# Shaping a minibinder for a putative restriction endonuclease domain

A lone histidine sits in a loop beside the valine-rich strands of this binding site. The target is a putative restriction endonuclease domain-containing protein from Actinomycetota.

Target sequence: MIAVPERLLTLGEWDALPKGGSHRCELVGGVPLVVPRPAPIHQRVAYRLTGLLEAHLPEEFAAFGDVEVVVNPVHPATLRAPDVVVVPSRPTDEYPARFSADEVLLAVEIVSPGTGRTDRVTKPAEYADAGIPHYWLVDLDAPASLDAFTLVDGDYEHVAGGSGKVRVLSPFTITVDLAELIRN

Starting 68-residue minibinder: MDYPEAMKNTEYYKEYKKLFLEGKLPDDTLFPYRLPNGLIVAVEMGDLVKHGKEFRDFVVEAFKDYNQ

Structure prediction before any mutation:
């Protein structure tokens, strides 16, 4: 938790901010969090994982990259932009600009080397409190790995993981080949 | 360009930077950064120390039109 600033933004104020072109912004308890655009390899993995999920999900679900999720709507609100989300599918013209956490089946975060505490501690706790049933953590530090978690009684329990090819059985059966996510 | 005019707490930044360079702070440690227009945002220490002026200019530009 960072120091509480003089003024915490409402969701309306957040939506009114001009959030320039080459940046990632989240709202954490009413405070804008500003980070640089992710590295190309991070973007490649996010794109390919989104496509892999789309190819294997049941028709009633869809995957998106880098969309906003209202994790806690109660002021001072928290909005995150997970690298990949899985939500119920809709007609293409009926998707909202951002999702409520109660619509999210799976959130995925992709971690760069050396910067993993937010993705390993802070975000999972927020997502668990919001009731998101499944959380995946993809770590790009060599060898690249995936760890899958399922929410059980308010806490994420580790249900699958490894490097190479990782088979996950819930919320649906899929094999993630990490080499295929990172290859040239 | 450095941060003294953009940050009331130059002494606090120097202390955090020292701890960061000593390996005592993770890269994703959040630092409150006051913009010239009065808005306070959170930034990660790794970005602040490693990217220098380019990152500082990026953050100021991203929120330059905020009115308080």
């Amino acid at each position: 938790m960072i120091a509480v600033p003089e003024r915490l933004l409402t969701l309306g104020e957040w939506d009114a901010l001009p959030k320039g072109g080459s940046h990632r912004c989240e709202l954490v308890g009413g405070v804008p969090l500003v980070v640089p655009r992710p590295a190309p390899i991070h973007q490649r993995v996010a794109y390919r994982l989104t496509g892999l999920l789309e190819a294997h999900l049941p028709e009633e679900f869809a995957a998106f990259g880098d969309v906003e999720v209202v994790v806690n709507p109660v002021h001072p609100a928290t909005l995150r932009a997970p690298d990949v989300v899985v939500v119920p599918s809709r007609p293409t013209d009926e998707y909202p600009a951002r999702f409520s956490a109660d619509e999210v089946l799976l959130a995925v975060e992709i971690v760069s080397p050396g910067t993993g505490r937010t993705d390993r501690v802070t975000k999972p706790a927020e997502y668990a409190d919001a009731g998101i049933p499944h959380y995946w953590l993809v770590d790009l530090d060599a060898p690249a790995s995936l760890d899958a978690f399922t929410l059980v009684d308010g806490d994420y329990e580790h249900v699958a993981g490894g490097s190479g090819k990782v088979r996950v059985l819930s919320p649906f059966t899929i094999t993630v080949d990490l080499a295929e996510l990172i290859r040239n | 360009m450095d941060y003294p005019e953009a940050m009331k707490n130059t002494e606090y930044y120097k202390e955090y930077k020292k701890l960061f360079l000593e390996g005592k702070l993770p890269d994703d440690t959040l630092f409150p950064y006051r913009l010239p227009n009065g808005l306070i945002v959170a930034v990660e220490m790794g970005d602040l120390v490693k990217h220098g002026k380019e990152f500082r200019d990026f953050v100021v530009e991203a929120f330059k039109d905020y009115n308080q």

All structures and binding outcomes here are computed, not measured. Each round makes one or more swaps in the parent sequence, the best binder so far.

## Strand 2, helix 4 and their surroundings

Q: In round 1, is the R34K variant a stronger or weaker binder than the parent sequence?

A: Neither; it is predicted to be about on par. Neither positive side chain makes steady target contact from binder strand 1, and the parent stays.

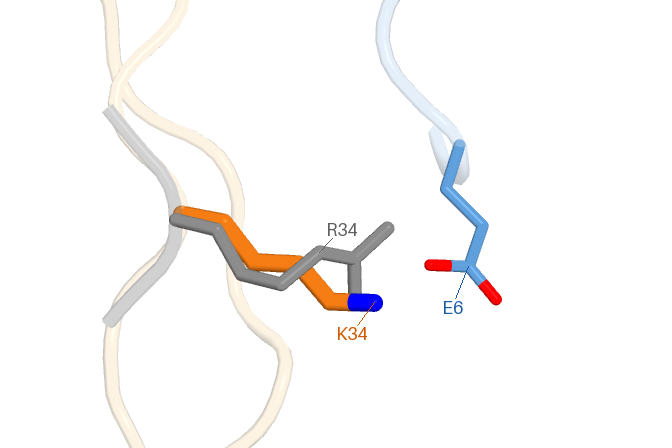
R34K near target Glu6, with the old side chain gray, the new one orange and the target blue. Dashes in these pictures mark polar contacts in a single prediction; the discussion ignores those that don't recur across predictions.

Q: What is N67D likely to do to binding?

A: Likely nothing, so it is dropped. Neither amide nor acid engages the target from this end of binder helix 4.

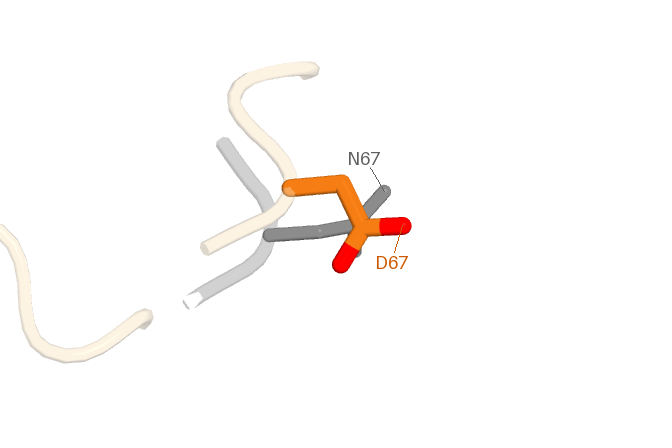
N67D, with no target residue close enough to draw.

Q: Would D28Y, L39Y and V43E help or hurt the interaction?

A: Hurt, by prediction. Binder loop residue Asp28 hydrogen-bonds to target Thr118 and the Arg117 backbone, while Leu39 and Val43 in strand 2 graze hydrophobic target residues. The variant cannot be placed reliably, so no single swap takes the blame.

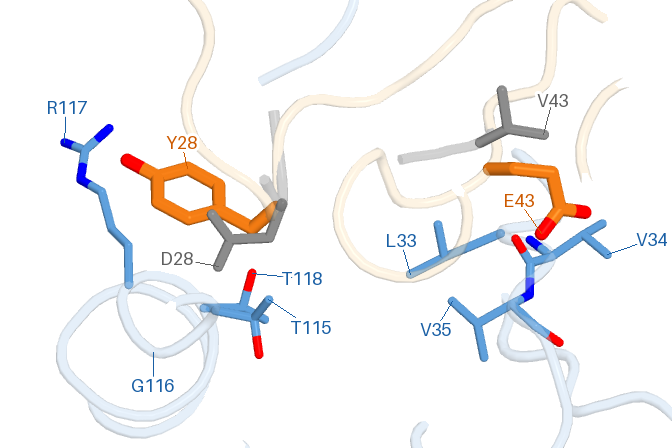
D28Y and V43E laid onto the earlier pose, near target Leu33, Val34, Arg117 and Thr118.

Q: Is F58W stronger or weaker than the parent?

A: Neither, as modelled. In helix 4, binder Phe58 rests against target His23; tryptophan also reaches Ser22 and Val34 through Pro36. The wider contact brings no evident gain and is not kept.

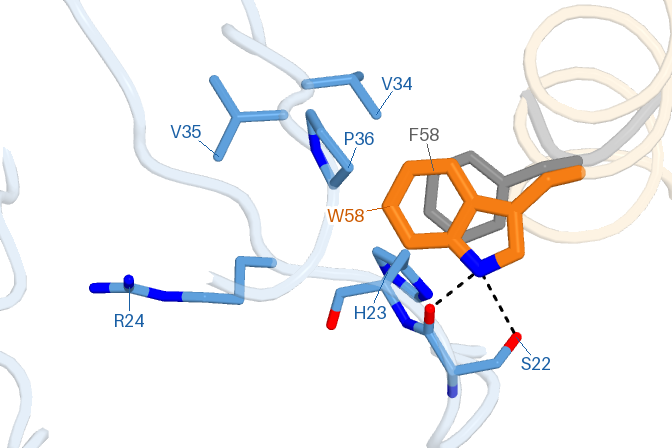
F58W beside target Ser22, His23 and Val34 through Pro36.

Q: What are D27L, L39Y and F63V likely to do to binding?

A: Likely diminish it. Binder Asp27 and Leu39 only brush the target, but Phe63 lies against target Leu17 and Val34. Valine may be too short there, though without a dependable pose this is a guess.

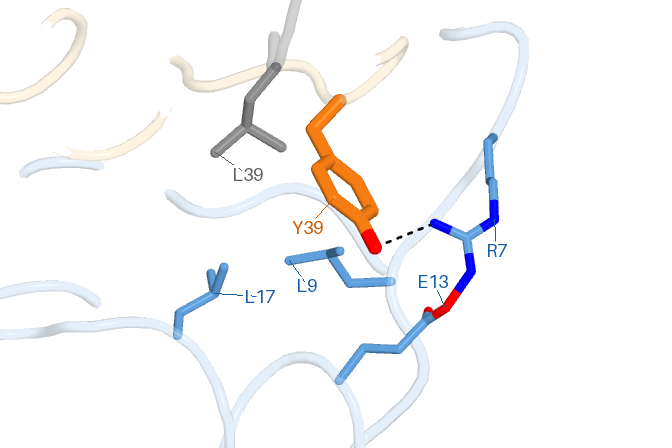
L39Y near target Arg7, Leu9, Glu13 and Leu17.

Q: Would F58D, D65E and Y66F help or hurt?

A: Help, by a large predicted margin, and this becomes the parent sequence. All three lie in binder helix 4. Asp58 keeps the contact with target His23 and adds a salt bridge to Arg37. Where Asp65 only grazes target Pro18, the longer Glu65 hydrogen-bonds to His23 and the backbone of Gly20 and Gly21. Phe66 gives up tyrosine's hydrogen bond to target Arg7, keeps Leu17 and adds Cys25 and Pro32, a nonpolar patch suited to a bare ring.

The pose shifts, and binder Asp28 trades target Thr115 and Thr118 for a salt bridge to Arg117 and a hydrogen bond to Thr122. The credit belongs to the swaps as a group.

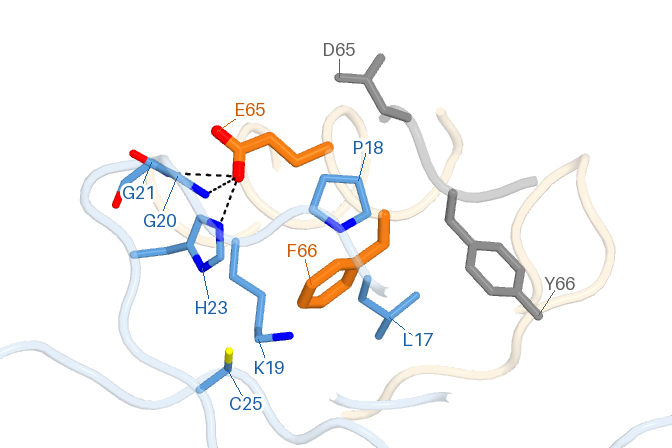
Y66F and D65E among target Leu17, Gly20, Gly21, His23 and Cys25.

## The paired strand and the loop before it

Q: Is A42S stronger or weaker than the new parent?

A: About level in the prediction, so alanine stays. Binder position 42 pairs with target Pro32 and Val34 through backbone hydrogen bonds, which serine also makes.

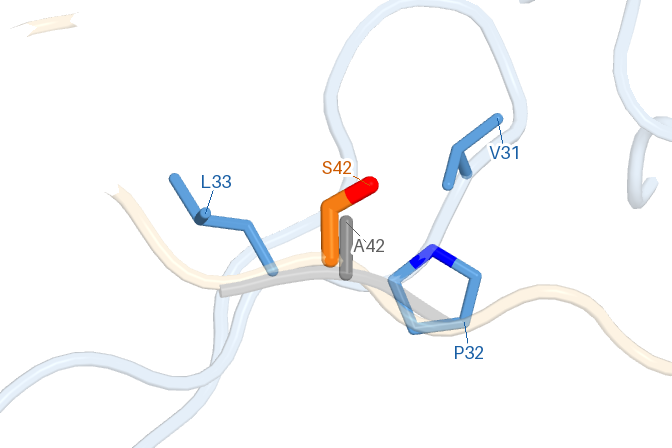
A42S beside target Val31, Pro32 and Leu33.

Q: What are K8V, L39T and I40P likely to do?

A: Likely weaken binding. Binder position 8 stays off the interface. Leu39 sits against target Leu9, which threonine hardly reaches, and position 40 moves from target Glu6 to Arg7 and Leu9. Lost hydrophobic contact or proline's poor fit in a strand could be responsible.

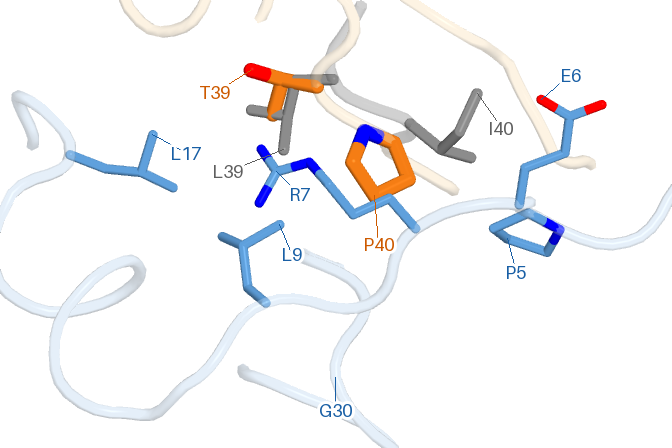
I40P and L39T near target Glu6, Arg7, Leu9 and Leu17.

Q: Would P36W help or hurt the interaction?

A: It is predicted to hurt badly. Binder Pro36 merely skims target Met1 and Ile2, yet the variant finds no reliable placement. Perhaps proline shapes the loop leading into strand 2.

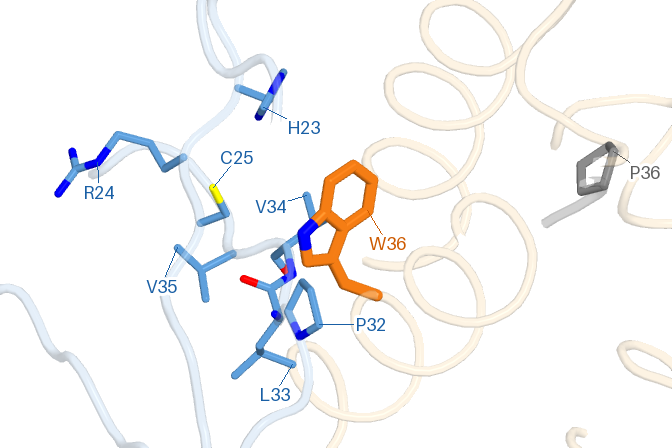
P36W laid onto the earlier pose, with target His23 through Cys25 and Pro32 through Val35.

Q: Is the R34E, I40P and A42S variant stronger or weaker?

A: Far weaker, as computed. Binder position 34 loses a faint touch on target Val4, position 40 exchanges target Glu6 for Arg7, and Ser42 keeps the backbone pairing as the pose shifts. Since A42S alone is neutral, suspicion falls on the proline or the charge reversal.

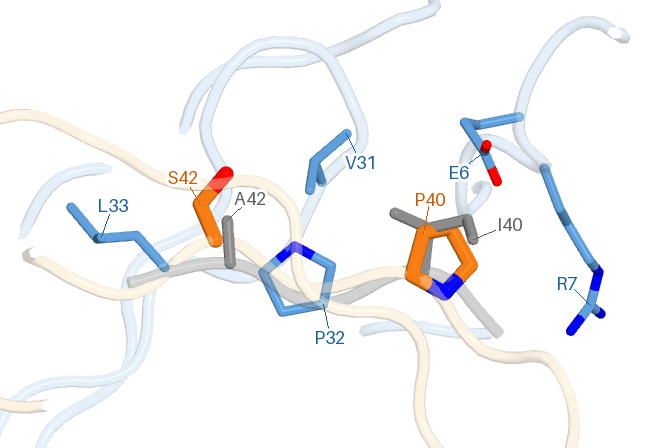
A42S and I40P near target Glu6, Arg7 and Val31 through Leu33.

## Around the target's glycine loop and strands

Q: What is E65D likely to do to binding?

A: Likely diminish it sharply. Binder Glu65's hydrogen bonds to target Gly20, Gly21 and His23 vanish, aspartate finds no steady partner, and the pose shifts. With charge unchanged, side-chain reach appears to matter.

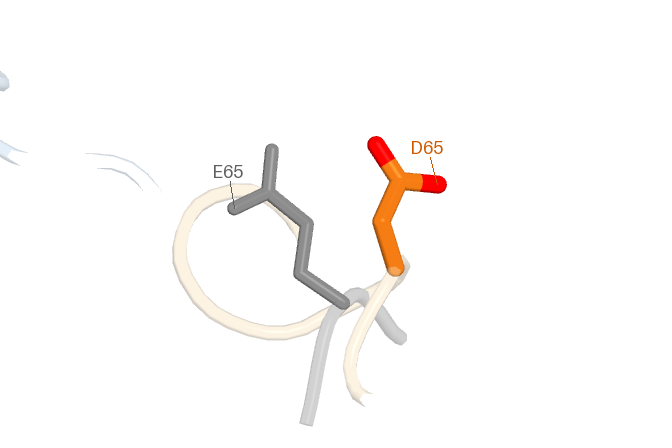
E65D, with the old binder laid onto the new pose and no target residue near enough to draw.

Q: Would A42Y help or hurt?

A: The prediction is that it hurts greatly. Binder Tyr42 keeps the backbone pairing and adds contact with target Pro5 and Val31, but the pose shifts and binder Ala62 leaves target Val34. Since serine is tolerated, bulk is the probable problem.

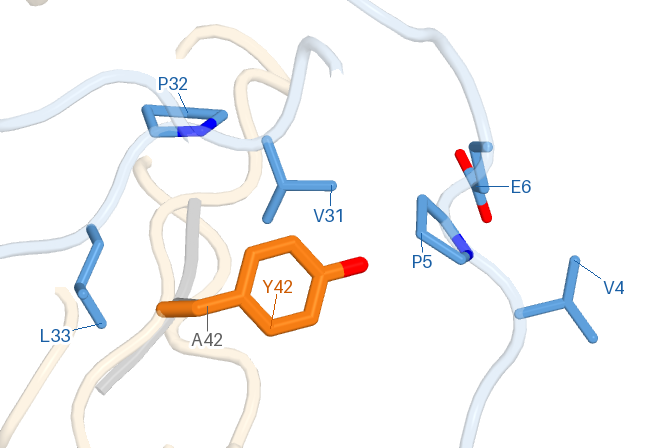
A42Y among target Pro5, Val31, Pro32 and Leu33.

Q: Is A62L stronger or weaker than the parent sequence?

A: Weaker, by prediction. Binder Ala62 in helix 4 nestles against target His23 and Val34. Leucine trades His23 for Cys25, and binder Glu65 loses its bonds to the target glycines. A larger side chain may disturb how the helix sits.

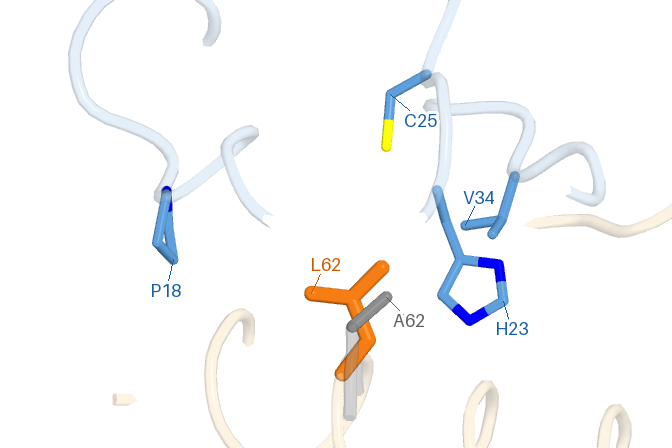
A62L beside target Pro18, His23, Cys25 and Val34.

## The binder's loops and helices

Q: What are D27Y, R34Y and G38E likely to do?

A: Likely reduce binding greatly. These binder positions touch the target lightly at most, before and after. The damage may be indirect: the pose shifts, binder Ile40 leaves target Glu6, and binder Glu65 releases the target glycines.

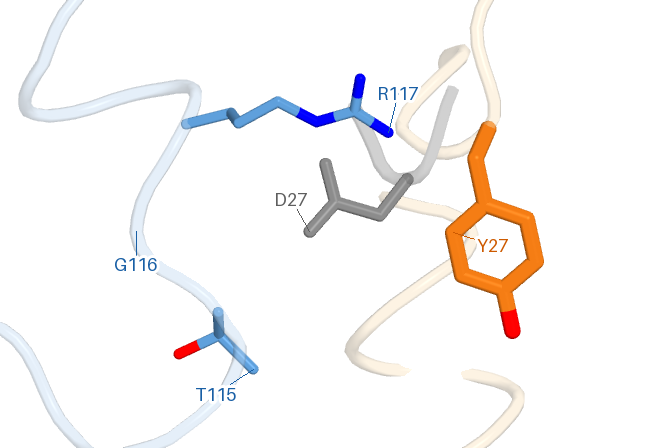
D27Y near target Thr115, Gly116 and Arg117.

Q: Would P36L help or hurt?

A: Hurt severely, as modelled. Proline's light touch on the target's first residues gives way to a complex with no trustworthy pose. Leucine and tryptophan both fare badly, suggesting this binder loop relies on proline's constrained backbone.

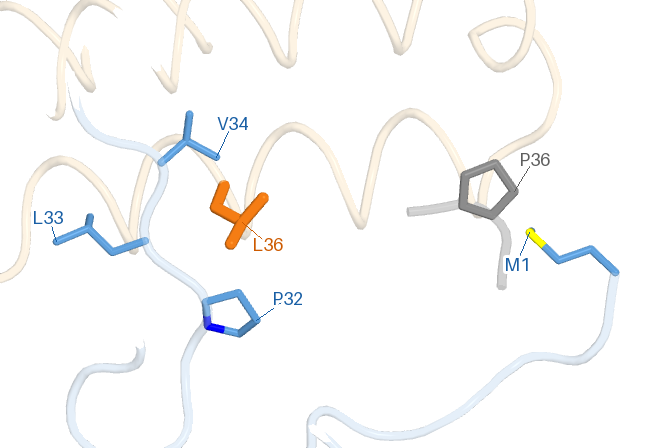
P36L laid onto the earlier pose, with target Met1 and Pro32 through Val34.

Q: Is the R34K, D47M and A62Y variant stronger or weaker?

A: Much weaker in the prediction. Binder Lys34 has no steady contact, and Met47 in helix 3 meets target Pro36 as aspartate does. Tyr62 abandons target His23 and Val34 for Cys25, and the shifted pose costs binder Asp28 its salt bridge. Crowding at 62 would fit the A62L result, though this round does not isolate it.

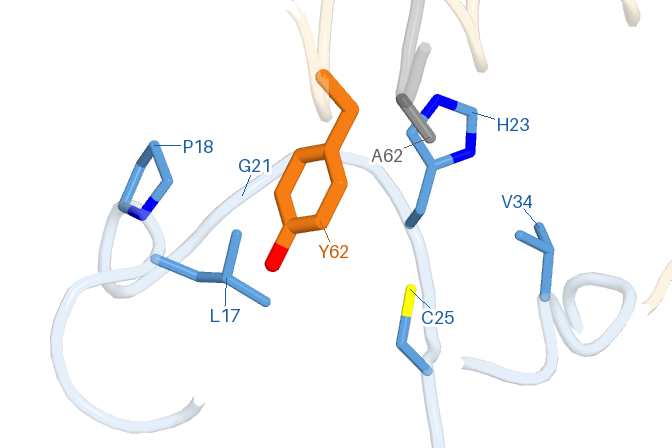
A62Y among target Leu17, His23, Cys25 and Val34.

Q: What is P4F likely to do to binding?

A: Likely enhance it, and the swap joins the parent sequence. Neither residue makes steady target contact from binder helix 1. Elsewhere, binder Leu39 gains target Arg7 while binder Glu65 loses its bonds to the glycines, so those bonds seem dispensable here. The contacts do not clearly explain the gain.

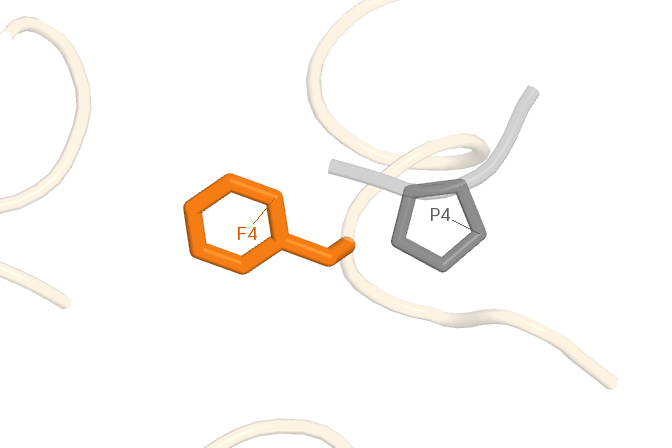
P4F, with the old binder laid onto the new pose and no target residue within drawing range.

Q: Would A42S, L48I and V60N help or hurt?

A: They are expected to hurt a great deal. Binder Ser42 keeps its pairing and adds target Leu33, while positions 48 and 60 stay off the interface. Contacts from binder Ile40 to target Glu6 and binder Glu61 to target Ser22 disappear. The swaps at 48 and 60 may upset the binder's own packing.

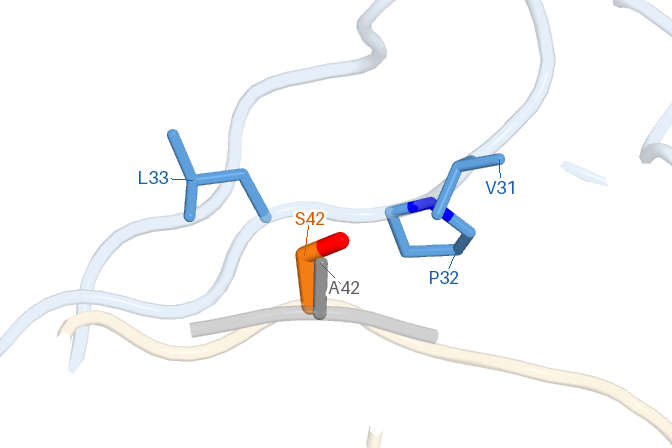
A42S next to target Val31, Pro32 and Leu33.

## What this target wants

The best design carries P4F, F58D, D65E and Y66F. It is predicted to bind far better than the start, with a confidently modelled interface.

Final sequence: MDYFEAMKNTEYYKEYKKLFLEGKLPDDTLFPYRLPNGLIVAVEMGDLVKHGKEFRDDVVEAFKEFNQ

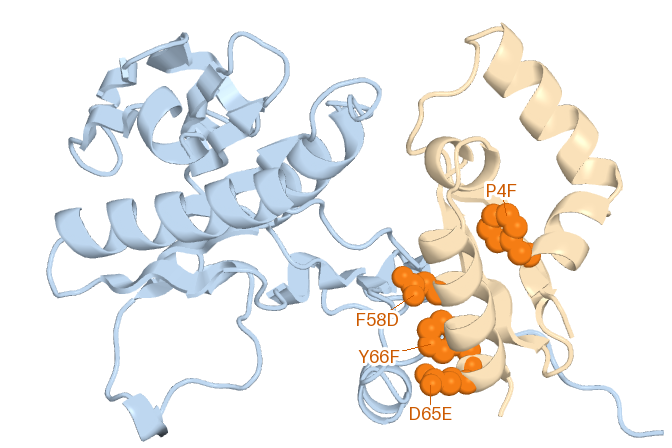
The final complex, with the target pale blue, the binder pale orange and the changed side chains as orange spheres.

The predictions favor a binder strand that pairs with the backbone of target Pro32 and Val34, with a small residue at 42 and hydrophobic ones at 39 to 41. In helix 4, they favor Phe55, Val59, a small Ala62 and Phe63 around target Val34. They also favor, as a set, Asp58 facing target Arg37, a long acid at 65 beside the loop holding target Pro18, and Phe66 against target Leu17, Cys25 and Pro32. Binder Phe4 helps for unclear reasons.

They disfavor bulk at binder positions 42 and 62, shortening Glu65, and replacing binder Pro36 with a large hydrophobic residue. Proline at 40 is also suspect, though it appears only alongside other swaps.